# A helical minibinder against Toxocara canis glutathione transferase

The site on glutathione transferase from Toxocara canis posed a problem of mixed chemistry. Aromatic and aliphatic side chains lay interspersed with charged groups, so a binder had to cover greasy surface without stranding polar atoms away from water. Every structure and binding outcome described here came from computational prediction, and none was measured experimentally.

Target sequence: MRQLCCAGNIAQVLVVARAANWTLPRWRGLAGKTPMEEAQVDSIYDDYKDFVTELRPYFLVAAGMEKGDKAKLEKEVVIPARDKHVPAIEKFLAKSGSGYLVGKSVTWADLVISDSLATWETFVPSFLDGHSEVKKFVERIRELPNIKKWISERPKTPF

Starting binder, two helices joined by a loop: SPLEAMEKFLSVRDRNSQPVLNFVRDELSEDFGEEETEEAVEFVSDALAEVFEDHLEAIDDVLNS

The predicted pose of the binder on its target:
Amino acid sequence: MRQLCCAGNIAQVLVVARAANWTLPRWRGLAGKTPMEEAQVDSIYDDYKDFVTELRPYFLVAAGMEKGDKAKLEKEVVIPARDKHVPAIEKFLAKSGSGYLVGKSVTWADLVISDSLATWETFVPSFLDGHSEVKKFVERIRELPNIKKWISERPKTPF
Amino acid sequence: SPLEAMEKFLSVRDRNSQPVLNFVRDELSEDFGEEETEEAVEFVSDALAEVFEDHLEAIDDVLNS
Repeated sequence: MRQLCCAGNIAQVLVVARAANWTLPRWRGLAGKTPMEEAQVDSIYDDYKDFVTELRPYFLVAAGMEKGDKAKLEKEVVIPARDKHVPAIEKFLAKSGSGYLVGKSVTWADLVISDSLATWETFVPSFLDGHSEVKKFVERIRELPNIKKWISERPKTPF
Repeated sequence: SPLEAMEKFLSVRDRNSQPVLNFVRDELSEDFGEEETEEAVEFVSDALAEVFEDHLEAIDDVLNS
């Protein structure tokens, strides 16, 4: 329902949609394979959203919407936010031992977070410096055969 | 220019997201009907967009103020 996305309630709609849509085998495990895994996927995603929200002052200056010193904001906003939030991602990867954030197979959190991290790396090449396991995670998801296929087949653009 | 930089950011984000959505569609279409498959694709699409929602609202506020 398009009306559910109005008025800034997207987070509540996504939470409701995740709960409403998790029927084991229906998504072939993309939502997680147990209620515990689904709760972990939800928690990681929410923490990741908080991380990106903390980057907003940098984003507005980098996008030219506000005046500011981009290099200073990288040091004072981006790096502290990364150092606060990326360790949680590292802990999930270490705990699972599978190369995925939760469980032993890919979930939608892997897809969303790796895509977002890759986007940030494009615009801030140092974004994941010092976090090699997270860099490997992003590459691992992008090398999944069907994802790698679609990356290679997408139309070329100036960007 | 600020507008040009913003257009580049959104283009890169959307370009990175399309392979993910195609992957979701491919993975589910073998076991689910088109409607159920597209429901999952829409969920992931919304999750991808949600990550940047605060940034997009801030852009919209500036452009419309």

Each mutant was built from, and compared with, the best design so far, called the parent sequence. All changes were made in the binder.

## The Arg28 loop and the polar margins

The first mutant, p.Asp31Glu, ranked about level with the parent sequence and was not kept. Late in the first helix, the longer glutamate made the same salt bridge to target Arg28 as aspartate had, suggesting that either acid could reach it.

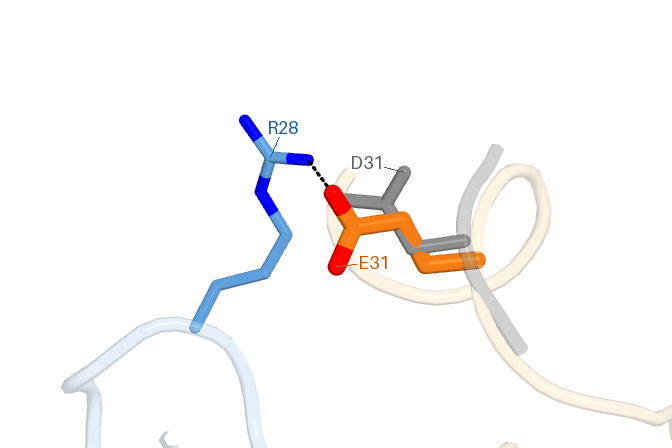
The p.Asp31Glu change beside target Arg28, with the old side chain gray, the new one orange and target residues blue. Here and below, any dashes link polar atoms that lie close in one sampled model; only those that persist from model to model count as bonds in the text.

Combining p.Arg15Glu with p.Glu50Leu left predicted affinity roughly unchanged, and the pair was dropped. In the first helix, Arg15 had hydrogen-bonded to the target's tail at Arg154, Pro155 and Thr157, despite sharing Arg154's charge; glutamate only touched Pro155. In the second helix, position 50 traded a salt bridge with target Lys49 for contact with target Ala17. The binder repositioned, and its Arg13 paired with target Asp115, perhaps offsetting the losses.

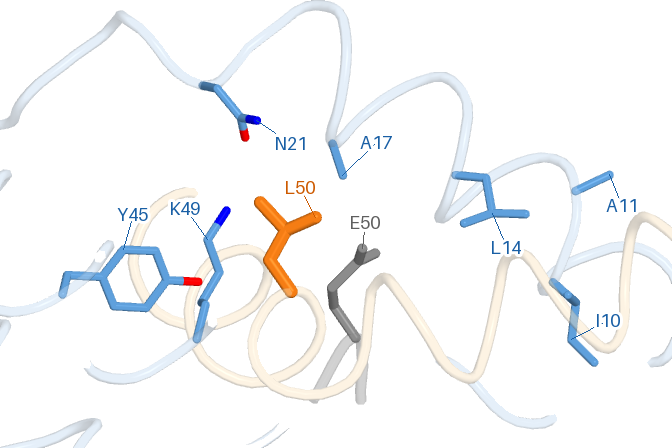
The p.Glu50Leu change with target Ala17, Tyr45 and Lys49.

With p.Phe32Tyr and p.Glu53Arg, the design was predicted to bind better and became the parent sequence. Phe32, in the binder's loop, had rested against target Arg26 and Trp27. Tyrosine kept the Trp27 contact and added a hydrogen bond to the backbone of target Arg28, plausibly a good fit for a surface offering both a ring and exposed peptide groups. Position 53, in the second helix, had no consistent target contact either way, but its contribution could not be separated.

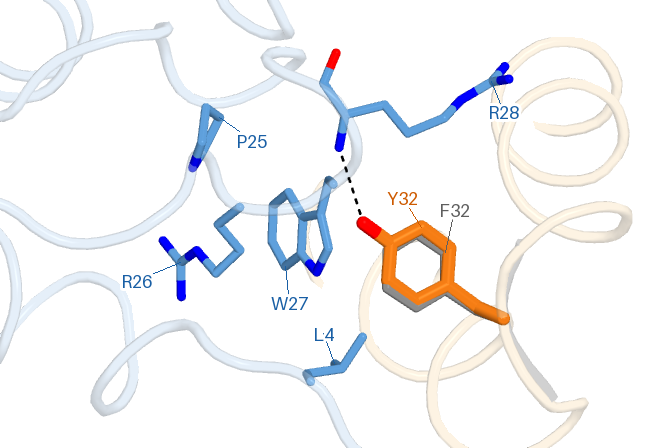
The p.Phe32Tyr change with target Arg26, Trp27 and Arg28.

## The second helix and the centre of the site

On its own, p.Asp54Pro was predicted to be harmful and was discarded. Aspartate had only grazed target Arg56, whereas proline lay against target Thr53. Proline lacks a backbone amide hydrogen and may have distorted the second helix. Elsewhere, binder Ala58 lost target Met65, and binder Tyr32 moved its hydrogen bond from target Arg28 to Arg26.

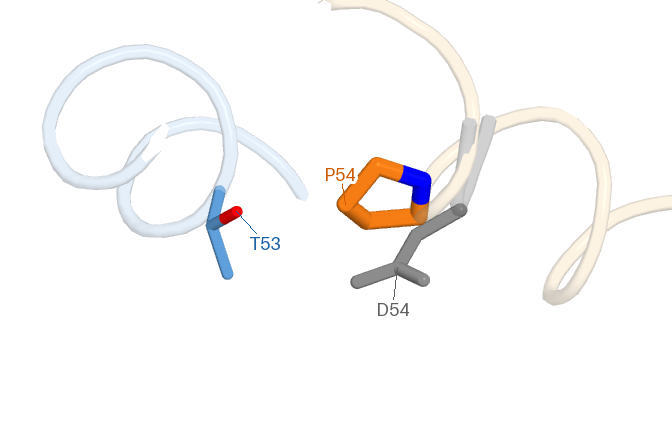
The p.Asp54Pro change near target Thr53, with the old binder superimposed on the new pose.

Predicted affinity increased with p.Ser17Met and p.Leu48Ile, and both were carried forward. Position 17, in the first helix, kept its backbone hydrogen bond to target Asp115, while position 48, in the second, still met target Val112 and Asp115. Binder Asp31 even lost its salt bridge to target Arg28. The contacts did not explain the gain, though methionine's greater helix propensity may have helped.

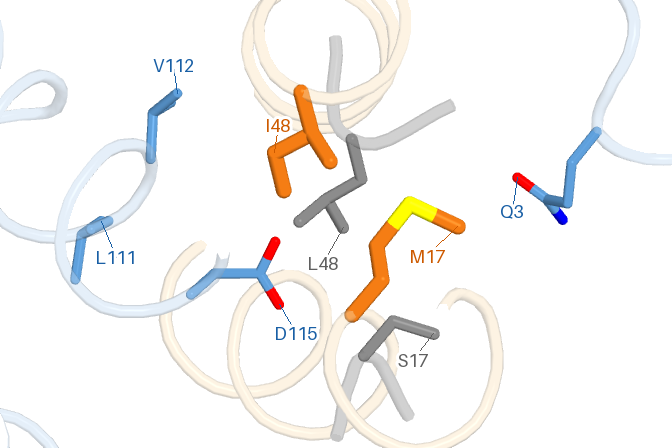
The p.Leu48Ile and p.Ser17Met changes with target Leu111, Val112 and Asp115.

## The two ends of the interface

A mutant carrying p.Pro2Phe and p.Ala40Leu ranked far lower and was set aside. At the start of the first helix, proline had sat against target Gly64; phenylalanine met Met65 instead. Early in the second helix, leucine kept alanine's contact with target Trp27 and also reached target Ala17. Binder Phe23 lost target Leu144. Either larger side chain might have disturbed the fit.

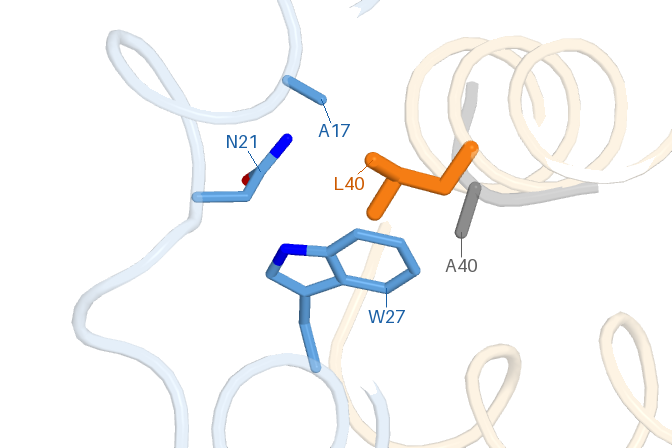
The p.Ala40Leu change with target Ala17, Asn21 and Trp27.

Together, p.Pro19Leu and p.Glu27Gln were predicted to be harmless, but offered no clear gain and were not kept. Both lay in the first helix. Leucine covered target Trp150 and Ile151, as proline had, and extended to Arg154. Position 27 exchanged a salt bridge with target Arg26 for a backbone hydrogen bond to Arg28. The Trp150 patch apparently accepted either nonpolar residue.

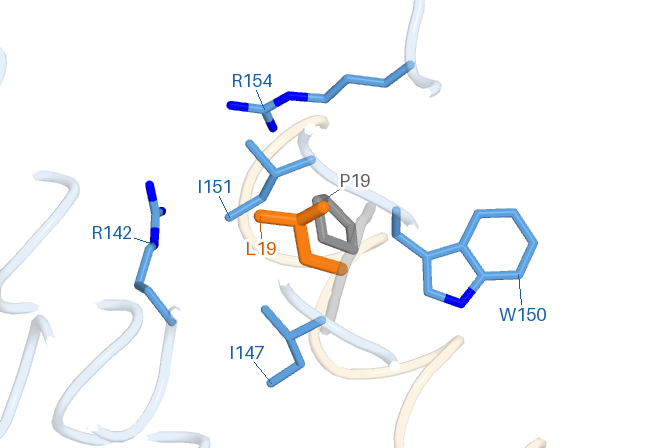
The p.Pro19Leu change with target Trp150, Ile151 and Arg154.

Introducing p.Ala5Arg and p.Ala58Glu sharply decreased predicted affinity, so the parent sequence stayed. These alanines, on opposite helices, had touched target Ala63 and Met65, respectively. Arginine added a hydrogen bond to the target's Ala62 backbone, and glutamate gained a salt bridge with target Arg56 while lying against Leu60 and Met65. Stripping water from charges beside this nonpolar patch may have cost more than the new bonds repaid.

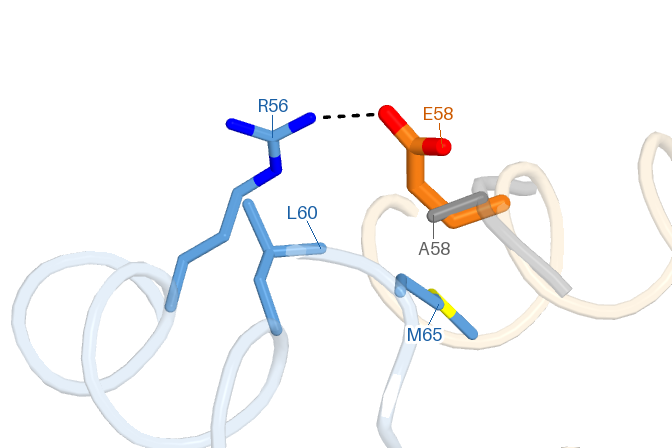
The p.Ala58Glu change with target Arg56, Leu60 and Met65.

## The target's tail and the binder's flank

The mutant with p.Arg15Trp and p.Val20Glu was predicted to bind much worse and was rejected. Tryptophan gave up arginine's hydrogen bonds to the target's tail and touched only Pro155. Further along the first helix, glutamate replaced a valine that had met target Leu111, bringing negative charge close to target Asp115. The binder also moved. Since the earlier mutant had lost Arg15 without a net penalty, repulsion at position 20 seemed the likelier cause, though this was not isolated.

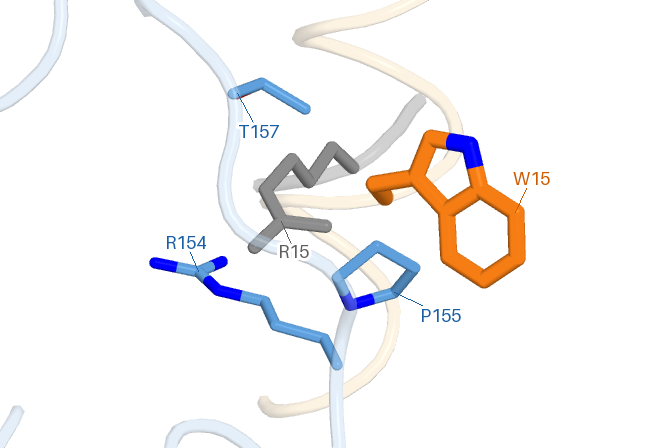
The p.Arg15Trp change with target Arg154, Pro155 and Thr157, the old binder overlaid on the new pose.

Changing the second helix by p.Asp46Ala and p.Asp60Met lowered the ranking, and neither was retained. Asp46 had brushed target Ile10 and Val13, and Asp60 had contacted target Leu4; neither replacement found a lasting partner. Binder Met6 and Ala58 also lost target Met65, so weaker coverage of that patch may have contributed.

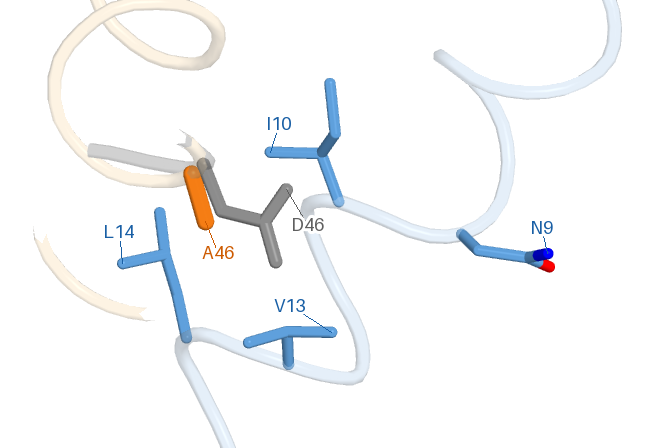
The p.Asp46Ala change with target Ile10, Val13 and Leu14.

## The Gly64 turn and the Leu111 patch

Predicted affinity fell steeply with p.Pro2Leu and p.Glu27Trp, which were discarded. In the parent sequence, Pro2 had met target Gly64 and Glu27 had paired with target Arg26. The mutant could not be placed reliably on the target, leaving no trustworthy new contacts from which to assign blame.

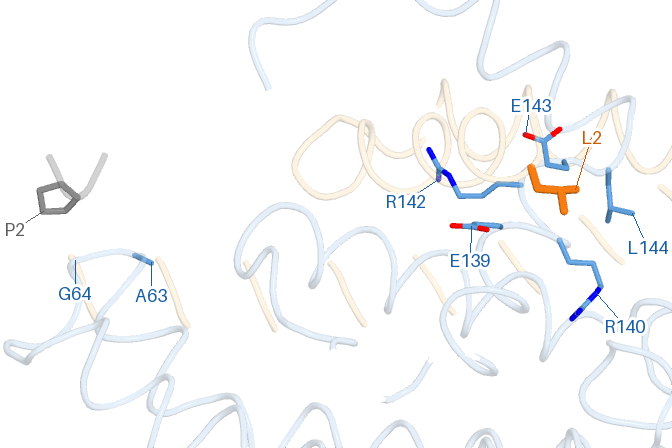
The p.Pro2Leu change near target Ala63 and Gly64, with the mutant superimposed on the earlier design's pose.

The pair p.Val20Phe and p.Phe43Asn ranked far lower and was dropped. Val20 had touched target Leu111, while Phe43, in the second helix, had nestled against target Ala17, Arg18, Trp27 and Trp108. The mutant's placement was too uncertain to interpret. Crowding at position 20 and the loss of a ring beside the tryptophans were both plausible causes.

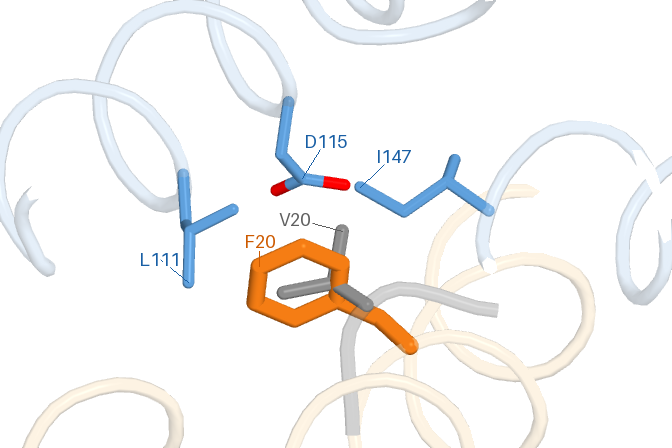
The p.Val20Phe change near target Leu111, Asp115 and Ile147, with the mutant overlaid on the earlier design's pose.

With p.Pro2Asn and p.Leu56Ala, the design was predicted to bind far worse, and the parent sequence stood. Asparagine made only glancing contact with target Gly64 and Met65. In the second helix, alanine lost leucine's contact with target Leu4, and binder Phe52 came away from target Trp120. Large, aliphatic and polar replacements for Pro2 had all accompanied steep declines, suggesting that proline suited this helix start, although each came with another change.

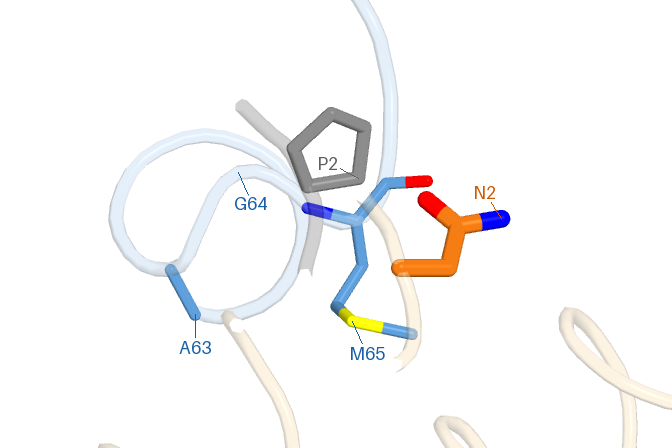
The p.Pro2Asn change with target Ala63, Gly64 and Met65.

A mutant combining p.Val20Tyr and p.Phe43Tyr ranked lower and was not adopted. Tyr20 reached beyond target Leu111 to Asp115 and Ile147 and hydrogen-bonded to Arg142. Tyr43 kept target Trp27 and Trp108 but exchanged Ala17 and Arg18 for Ala20 and Trp22. The binder settled differently, losing contacts with target Ala63, Thr122 and Phe123. Extra bulk may have displaced the first helix, consistent with position 20 suiting a compact, uncharged residue.

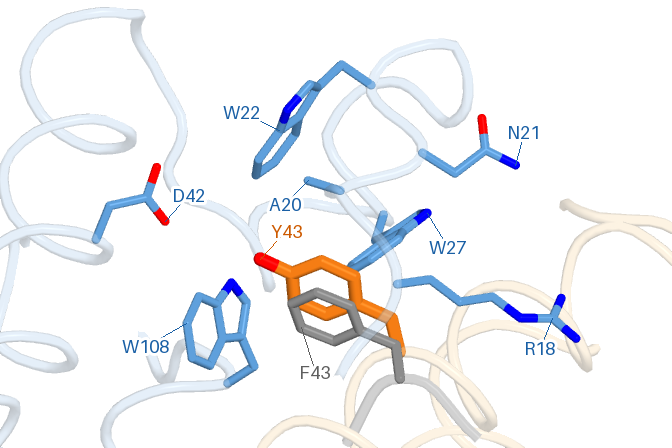
The p.Phe43Tyr change with target Trp22, Trp27 and Trp108.

## The Phe59 patch and the middle of the second helix

The changes p.Phe9Tyr and p.Glu50Tyr together decreased predicted affinity and were left behind. In the first helix, Phe9 had contacted target Phe59 and Phe123; tyrosine kept Phe123 but swapped Phe59 for Thr119. Position 50 retained target Lys49 while trading Ile10 for Ala17 and Trp22. Leucine there had been tolerated in an earlier pair, so a hydroxyl in the aromatic cluster around position 9 was a reasonable, unproven suspect.

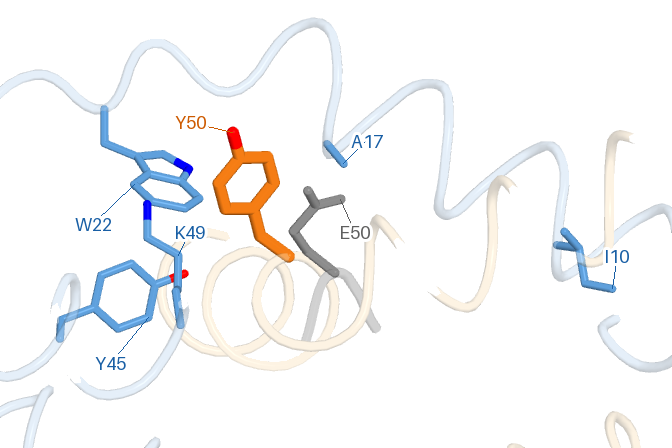
The p.Glu50Tyr change with target Ala17, Trp22 and Lys49.

The single change p.Ala49Tyr was predicted to be helpful and was kept. Alanine, midway along the second helix, had skimmed target Ile10, and tyrosine had no persistent target contact. At a distance, binder Glu27 regained its backbone hydrogen bond to target Arg28, and binder Asp31 its salt bridge to the same residue. The benefit may have been indirect, since the local contacts did not account for it.

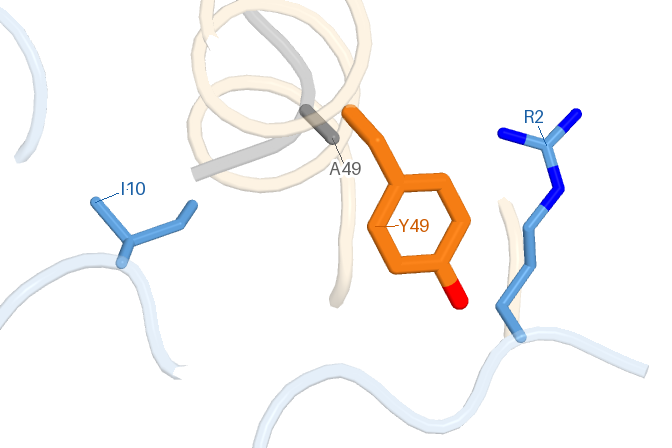
The p.Ala49Tyr change with target Arg2 and Ile10.

## The whole interface

The best design carried p.Ser17Met, p.Phe32Tyr, p.Leu48Ile, p.Ala49Tyr and p.Glu53Arg. It was predicted to bind far better than the starting binder, with a confidently modelled interface.

Final sequence: SPLEAMEKFLSVRDRNMQPVLNFVRDELSEDYGEEETEEAVEFVSDAIYEVFRDHLEAIDDVLNS

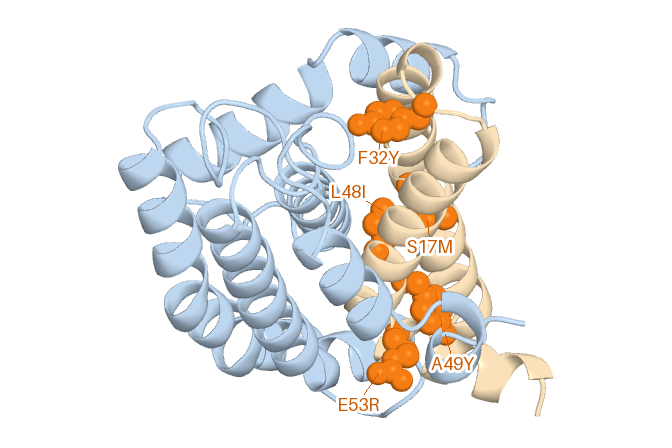
The final complex, with the target pale blue, the binder pale orange and side chains differing from the start as orange spheres.

The predictions favored a largely nonpolar footprint. Binder Phe9 met target Phe59 and Phe123, binder Phe23 covered the patch around target Leu111 and Ile147, and binder Phe43 lay against target Trp27 and Trp108. Binder Ile48, Val51 and Phe52 supplied hydrophobic surface towards target Val112, Tyr45 and Trp120, respectively. Of these, Phe23, Val51 and Phe52 were never varied, so their importance was inferred from contacts alone.

Polar groups appeared most useful where they had a matching partner: binder Arg13 with target Asp115, either acid at binder position 31 with target Arg28, and binder Tyr32 with the target's loop backbone. Tyrosine was also favored at binder position 49, despite lacking a direct partner.

Mostly on the evidence of paired changes, the predictions favored keeping the binder's Pro2, Val20 and small residues at positions 5, 40 and 58. They argued against charge beside the target's Ala63 and Met65, an acid facing its Asp115, large rings at binder position 20, and proline at binder position 54. Added hydrogen bonds and salt bridges did not reliably raise predicted affinity when they came with extra bulk or charge against nonpolar surface.